# Fitting a minibinder to an iron-sulfur cluster biosynthesis protein

The starting design is a 79-residue helical minibinder that rests its first two helices against an iron-sulfur cluster biosynthesis family protein from Bacillaceae, or possibly one domain of it.

Target sequence: MEIVWEEQAIAKLTQLTDGKQGYVKLIYDSEDCGCGDDGVSTLWFISEPEGNEMVVKTNIGDMLVDQDKLIYMDEEMTIAWVEDFNSFRLKNKNGIINPFMHFYNWVK

Starting binder: SPSDREMLETLEYIVRQYRKRNTLEDVQIKALEKFAEARPSEELRKKMRAFINHVLRSPNKLSEEGKRRLREALKVLNQ

The predicted pose of the binder on its target:
Amino acid sequence: MEIVWEEQAIAKLTQLTDGKQGYVKLIYDSEDCGCGDDGVSTLWFISEPEGNEMVVKTNIGDMLVDQDKLIYMDEEMTIAWVEDFNSFRLKNKNGIINPFMHFYNWVK
Amino acid sequence: SPSDREMLETLEYIVRQYRKRNTLEDVQIKALEKFAEARPSEELRKKMRAFINHVLRSPNKLSEEGKRRLREALKVLNQ
Repeated sequence: MEIVWEEQAIAKLTQLTDGKQGYVKLIYDSEDCGCGDDGVSTLWFISEPEGNEMVVKTNIGDMLVDQDKLIYMDEEMTIAWVEDFNSFRLKNKNGIINPFMHFYNWVK
Repeated sequence: SPSDREMLETLEYIVRQYRKRNTLEDVQIKALEKFAEARPSEELRKKMRAFINHVLRSPNKLSEEGKRRLREALKVLNQ
């Protein structure tokens, strides 16, 4: 698995992390679903790994991926920033995985 | 166009989420508003009109403001 950040997404991530040290983590948050079989991908910025992560190579350094939330990605993924929706977009070669991916900064 | 394809894929995501949650989030309604203004293809306009009409005619958890926004987007699609 590899993740590629587009230029606007890199710029937005830099703005949102504001020069602080931390880890970017891709998770599936099933709490919004209620149906039990589809999670919603989300980005977290955290101070320390939680211990359930896989390390994934990206064009801007290593990211954490929450393996326990059953992310089944064998392919390259792309993260874009969508200004009109004030959110990131996650896609792979097959199409858009999440067009409204939110970012949460947990780093103080 | 790549823009039309992205709108279609986003619409399909919105439809799937609506079927599961019986509501639309603010960002999903905003996307429908933006797509209606973006002069989508006739095929995509038909799909959007069909979905919005379905939401407006069916019982769901949308607020009255959410429904008002969908009616406005539908007017734009019909122009």

Helix 1 lies along the target's Ile96, Asn98, Pro99 and Phe100, and its Glu6 forms a salt bridge with target Arg89. Helix 2 covers the target's Phe85 and Phe100. Every structure and binding effect described here is inferred by computation, not observed in an experiment. Each trial modifies the parent, meaning the best design so far, and is compared with it.

## Helix 2 against Phe85 and Phe100

The first trial changes binder Val27 to Lys and Gln28 to Tyr. Both original residues touch target Phe100, and the valine also touches Phe85. If you make this pair of substitutions, predicted binding drops sharply, and neither is kept. The variant has no reliable docked position. A charge pressed against two aromatic rings is a plausible cause, but the tyrosine could also be responsible.

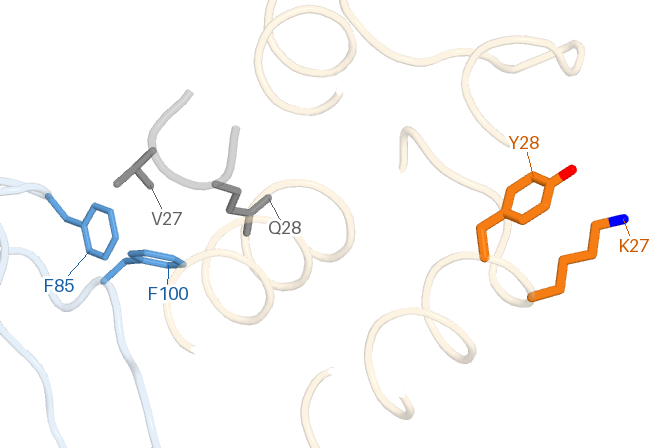
Val27 to Lys and Gln28 to Tyr, overlaid on the parent's pose near Phe85 and Phe100, with old side chains gray, new ones orange and target residues blue. Only one of the repeated predictions is pictured each time, with dashes for its possible hydrogen bonds; the text counts only contacts that most of the models share.

Next is Lys34 to Ile, where the binder's lysine only grazes target Asp84 and Phe85. Predicted affinity is compromised, so the lysine stays. Isoleucine actually sits more snugly against both residues, so the contacts alone don't explain the loss.

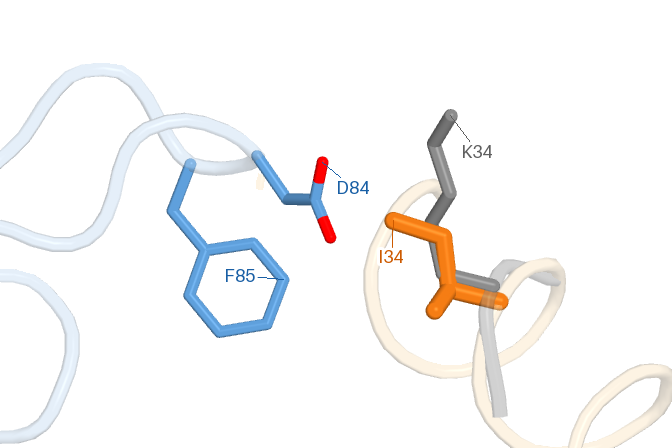
Lys34 to Ile beside target Asp84 and Phe85.

## Helix 1 along the Ile96 to Phe100 stretch

Binder Glu9 leans on target Ile96 and hydrogen-bonds to its backbone. If the binder undergoes Glu9 to Arg, its complex is expected to form far less readily, and the substitution is dropped. No convincing binding arrangement emerges. Arginine is longer, positive and unable to accept a hydrogen bond through its side chain, any of which might suit this spot poorly.

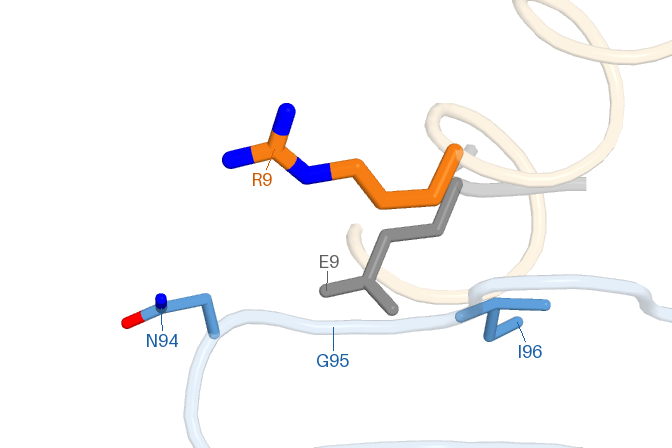
Glu9 to Arg near target Asn94, Gly95 and Ile96.

One turn along, binder Tyr13 rests on target Asn98, Pro99 and Phe100. Change Tyr13 to Phe and predicted binding goes up, making this the new parent. The ring keeps the same partners. Since only a hydroxyl is removed, the likely explanation is that this largely nonpolar surface prefers a ring with no polar group to accommodate.

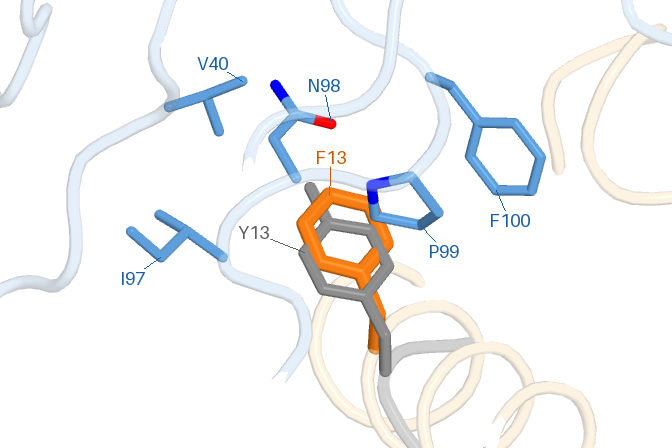
Tyr13 to Phe among target Val40, Ile97, Asn98, Pro99 and Phe100.

## The binder's loops and third helix

Glu25 to Gln removes a charge from a binder loop that just brushes target His102. Computed affinity is essentially unaltered, and the parent stands. Glutamine makes no lasting contact, which suggests the original touch contributes little.

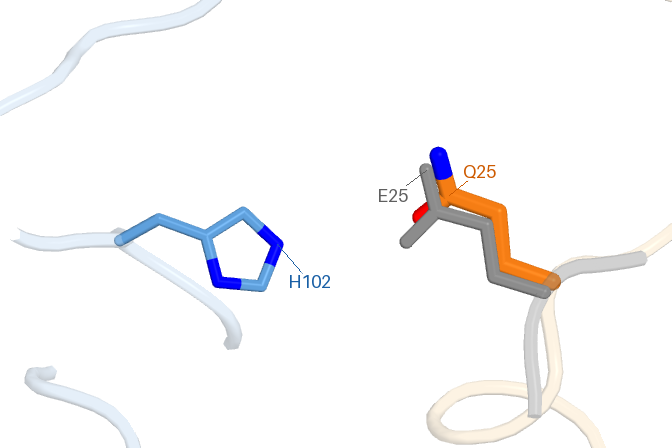
Glu25 to Gln near target His102.

Binder Met48, in helix 3, has no persistent contact with the target. With Met48 changed to Ile, the complex is predicted to form about as readily, so methionine remains. Isoleucine doesn't engage the target either, and swapping one nonpolar residue for another here appears neutral.

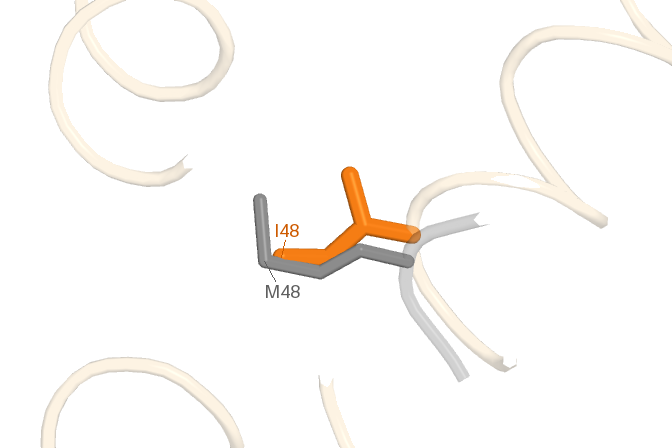
Met48 to Ile, with no target residue close enough to draw.

Pro2, at the binder's N-terminus, also lacks a regular partner on the target. If you change Pro2 to Phe, modelled binding strengthens, and the substitution is carried forward. The new ring lies against target Val82, Asp84 and Phe85. It probably helps by extending the interface over nonpolar surface that the proline leaves unused.

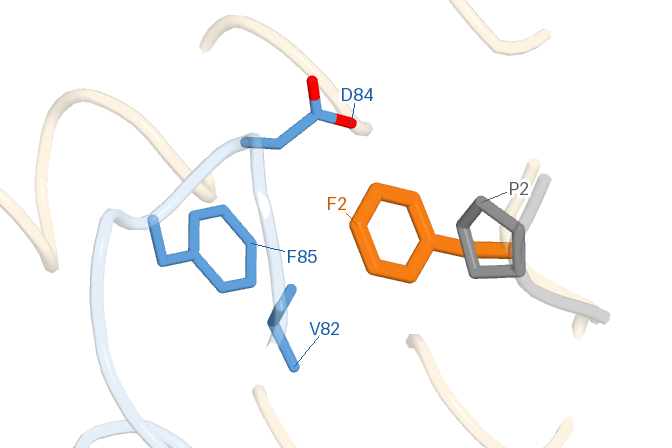
Pro2 to Phe beside target Val82, Asp84 and Phe85.

## Around the target's two phenylalanines

Thr10 to Trp enlarges a binder residue that sits against target Pro99 and Phe100. Predicted affinity is severely compromised, and threonine is retained. The variant finds no dependable fit on the target. Tryptophan's double ring is probably too large for the space between helix 1 and this loop.

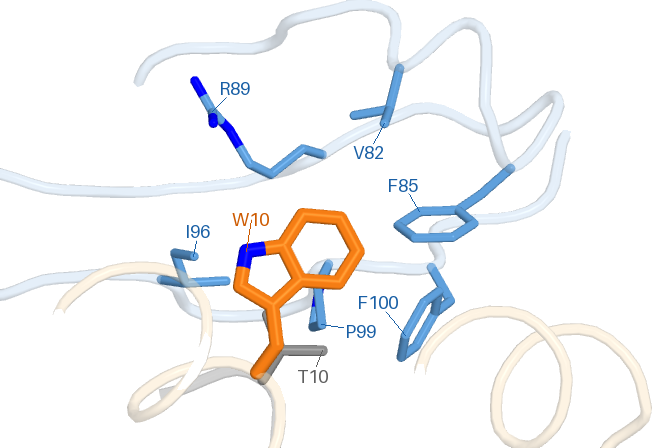
Thr10 to Trp amid target Val82, Phe85, Arg89, Ile96, Pro99 and Phe100.

On helix 2, binder Phe35 meets target Phe85. If Phe35 becomes Leu, the complex is expected to form less readily, so the parent is unchanged. Leucine fails to hold the contact, and binder Phe13 loses one it has in the parent, with target Val40. New contacts appear, from binder Glu6 to target Lys91, Thr10 to Phe85 and Lys20 to the Asp38 backbone, but they don't seem to replace the meeting of two rings.

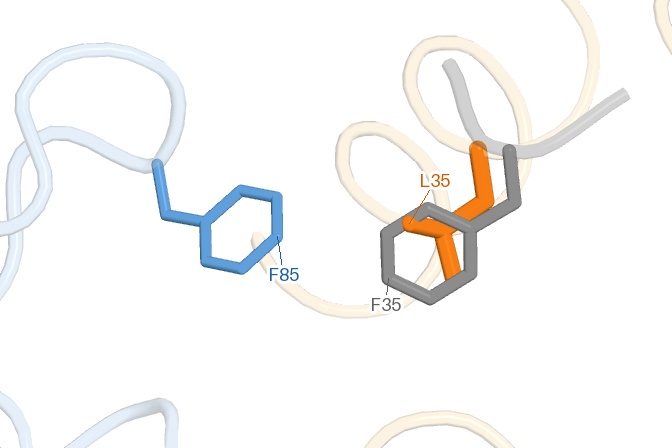
Phe35 to Leu beside target Phe85.

Binder Ala31 nestles against both target Phe85 and Phe100. Make Ala31 to Leu and predicted binding falls steeply, so alanine stays. No trustworthy model of the complex results. The methyl group likely fills the available room already, and leucine would push the helix away from the rings.

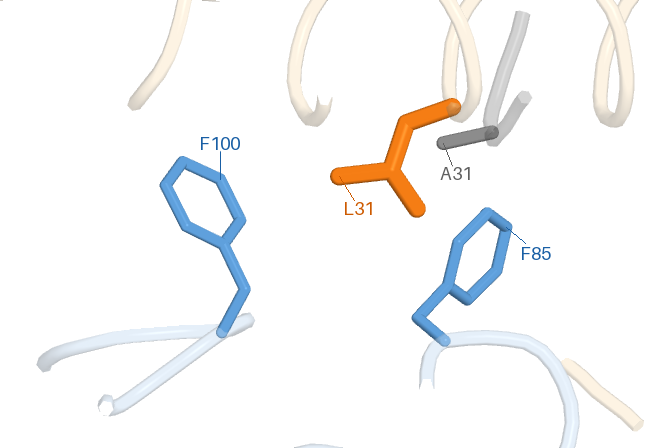
Ala31 to Leu next to target Phe85 and Phe100.

Phe2 to Asp replaces the binder ring that covers target Val82, Asp84 and Phe85. Computed affinity is reduced, and phenylalanine is kept. Aspartate has no stable contact with the patch, although salt bridges appear from binder Glu6 to target Lys91 and from Lys20 to Asp38. Together with the proline comparison, this suggests that position 2 gains from nonpolar coverage. A negative charge may also be unwelcome near Asp84.

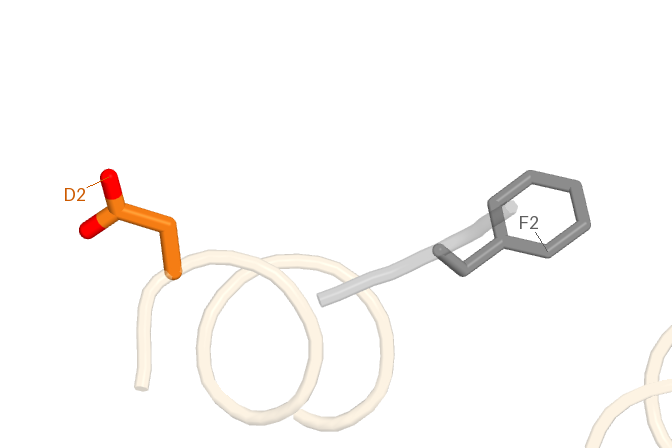
Phe2 to Asp, with the parent binder overlaid on the new pose and no target residue near enough to draw.

Phe35 to Met puts a flexible chain in place of the binder ring that touches target Phe85. The complex is predicted to form much less readily, and the substitution is discarded. Methionine loses that contact, and binder Phe2 slips off target Val82 and Asp84. Salt bridges from binder Glu6 to target Lys91 and from Arg21 to Glu31 don't compensate. Since leucine also falls short, the ring's shape seems to matter beyond simple hydrophobicity.

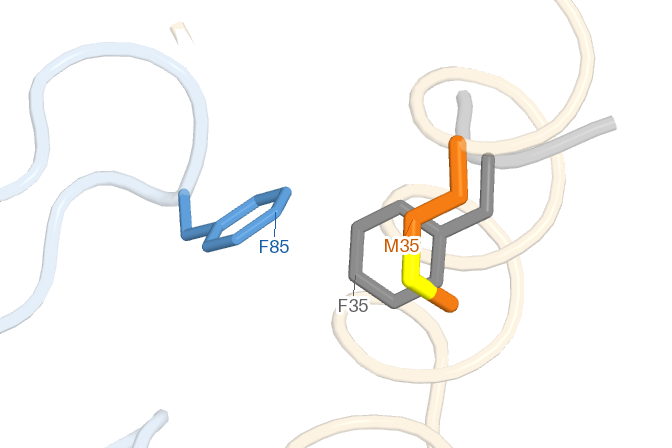
Phe35 to Met beside target Phe85.

Back at binder Thr10, which touches target Pro99 and Phe100, the next substitution is to Ile. Predicted binding stays roughly put, and so does the parent. Isoleucine keeps both contacts and reaches Ile96, while binder Lys20 gains a hydrogen bond to the target's Asp38 backbone. Set beside tryptophan, this suggests that the site tolerates modest branched side chains, with or without a hydroxyl.

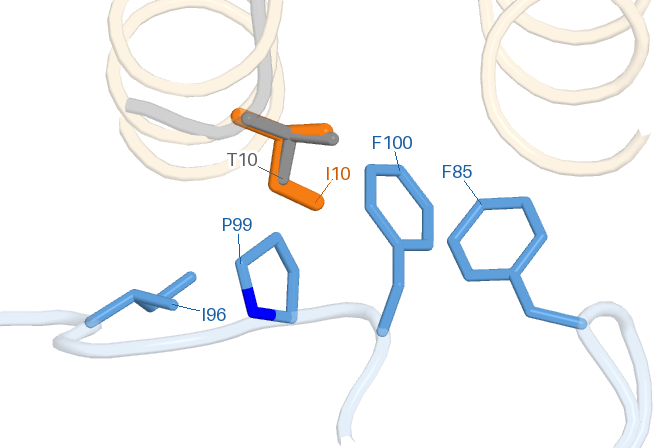
Thr10 to Ile among target Phe85, Ile96, Pro99 and Phe100.

## The flanks of helices 1 and 2

Another trial combines Gln28 to Glu with Lys34 to Ile. Binder Gln28 touches target Phe100, and in the current parent Lys34 lies against target Asp84 and forms a salt bridge with it. Predicted affinity for the pair is improved, and both enter the parent. Glu28 stays on Phe100, while Ile34 trades the salt bridge for nonpolar contact with Asp84 and Phe85.

Lys34 to Ile alone was unfavorable in the starting design, before Phe2 and Phe13 arrived. The difference could come from Glu28, from the changed surroundings or from both, so neither substitution can claim the gain.

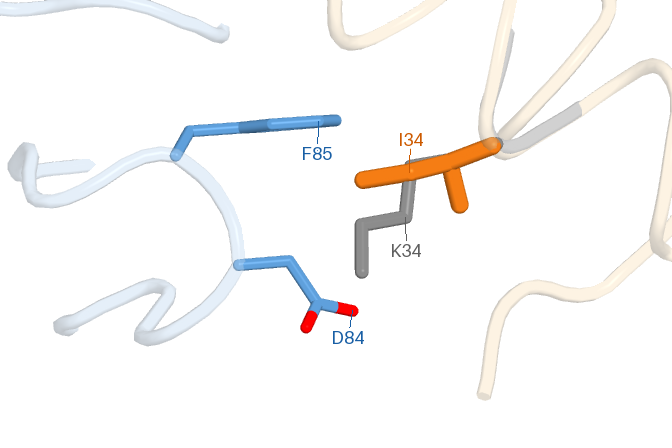
Lys34 to Ile, one of the paired substitutions, beside target Asp84 and Phe85.

Glu9 to Gln neutralizes the binder residue that touches target Ile96 and bonds to its backbone. The complex is expected to form about as readily, and glutamate is retained. Glutamine preserves both interactions and also touches Gly95. Given the arginine result, side-chain length and hydrogen-bonding ability seem more important here than negative charge.

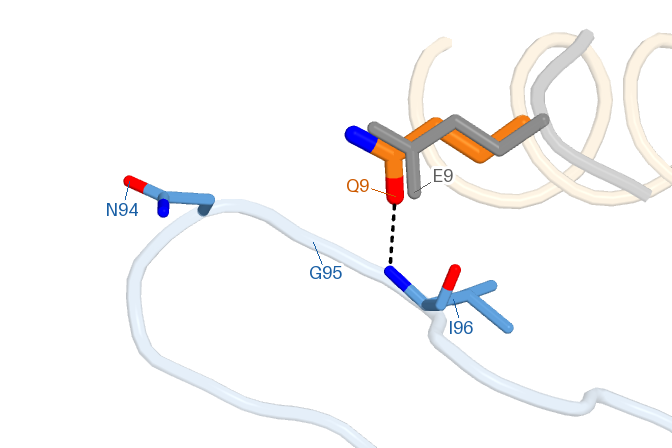
Glu9 to Gln near target Asn94, Gly95 and Ile96.

Binder Arg21 makes only glancing contact with target Val40. If you change Arg21 to Lys, modelled binding holds about level, and the parent stands. Lysine has no consistent partner, though neighboring Lys20 now touches target Asp38. Position 21 probably contributes little with either residue.

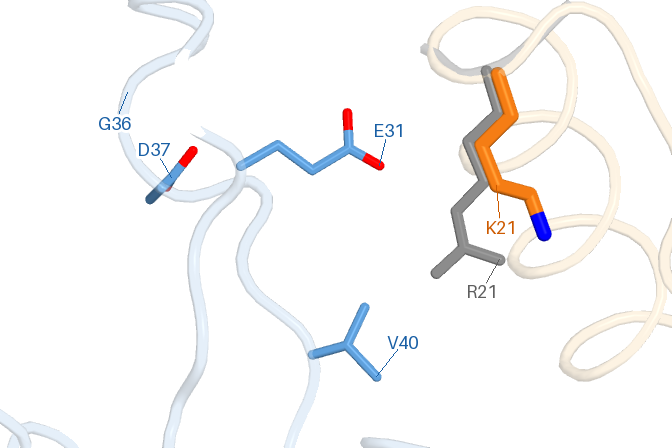
Arg21 to Lys near target Glu31, Gly36, Asp37 and Val40.

Ile14 to Thr shrinks a binder side chain that rests on target Phe100. Predicted affinity is about the same, and isoleucine stays. Threonine scarcely reaches the ring, and binder Lys20 again picks up target Asp38. The contact at position 14 may be dispensable because several other binder residues surround Phe100.

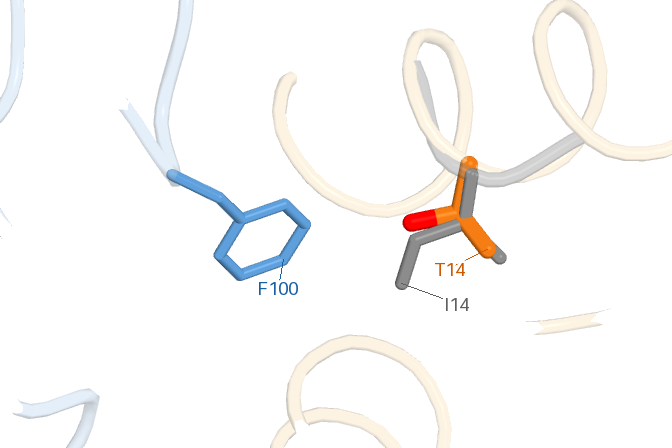
Ile14 to Thr beside target Phe100.

## The whole interface

The best design carries Pro2 to Phe, Tyr13 to Phe, Gln28 to Glu and Lys34 to Ile. It is predicted to bind far better than the starting design, and its interface is modelled with confidence.

Final binder: SFSDREMLETLEFIVRQYRKRNTLEDVEIKALEIFAEARPSEELRKKMRAFINHVLRSPNKLSEEGKRRLREALKVLNQ

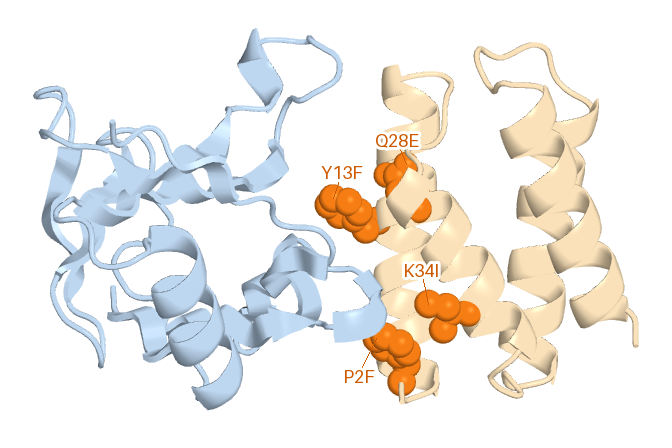
The final complex, with the target pale blue, the binder pale orange and the side chains that differ from the start shown as orange spheres.

The predictions favor a close nonpolar fit around the target's Phe85 and Phe100. They favor phenylalanine at three binder positions: 2 over target Val82, Asp84 and Phe85, 13 over Val40 and Asn98 to Phe100, and 35 against Phe85. Between these rings, smaller side chains do best, with alanine at 31 and threonine or isoleucine at 10. Binder Val27 touches both target rings, though it is never tested alone, and Glu28 and Ile34 are supported only as a pair.

On the polar side, either glutamate or glutamine at binder position 9 holds the target's Ile96 backbone, and the untested Glu6 keeps its salt bridge to Arg89. The substitutions tried at binder positions 14, 21, 25 and 48 make little predicted difference.

The models argue against extra bulk at 10 or 31, arginine at 9, aspartate at 2, Lys27 together with Tyr28, and leucine or methionine at 35. They also suggest that new salt bridges elsewhere are a poor trade for a ring that fits.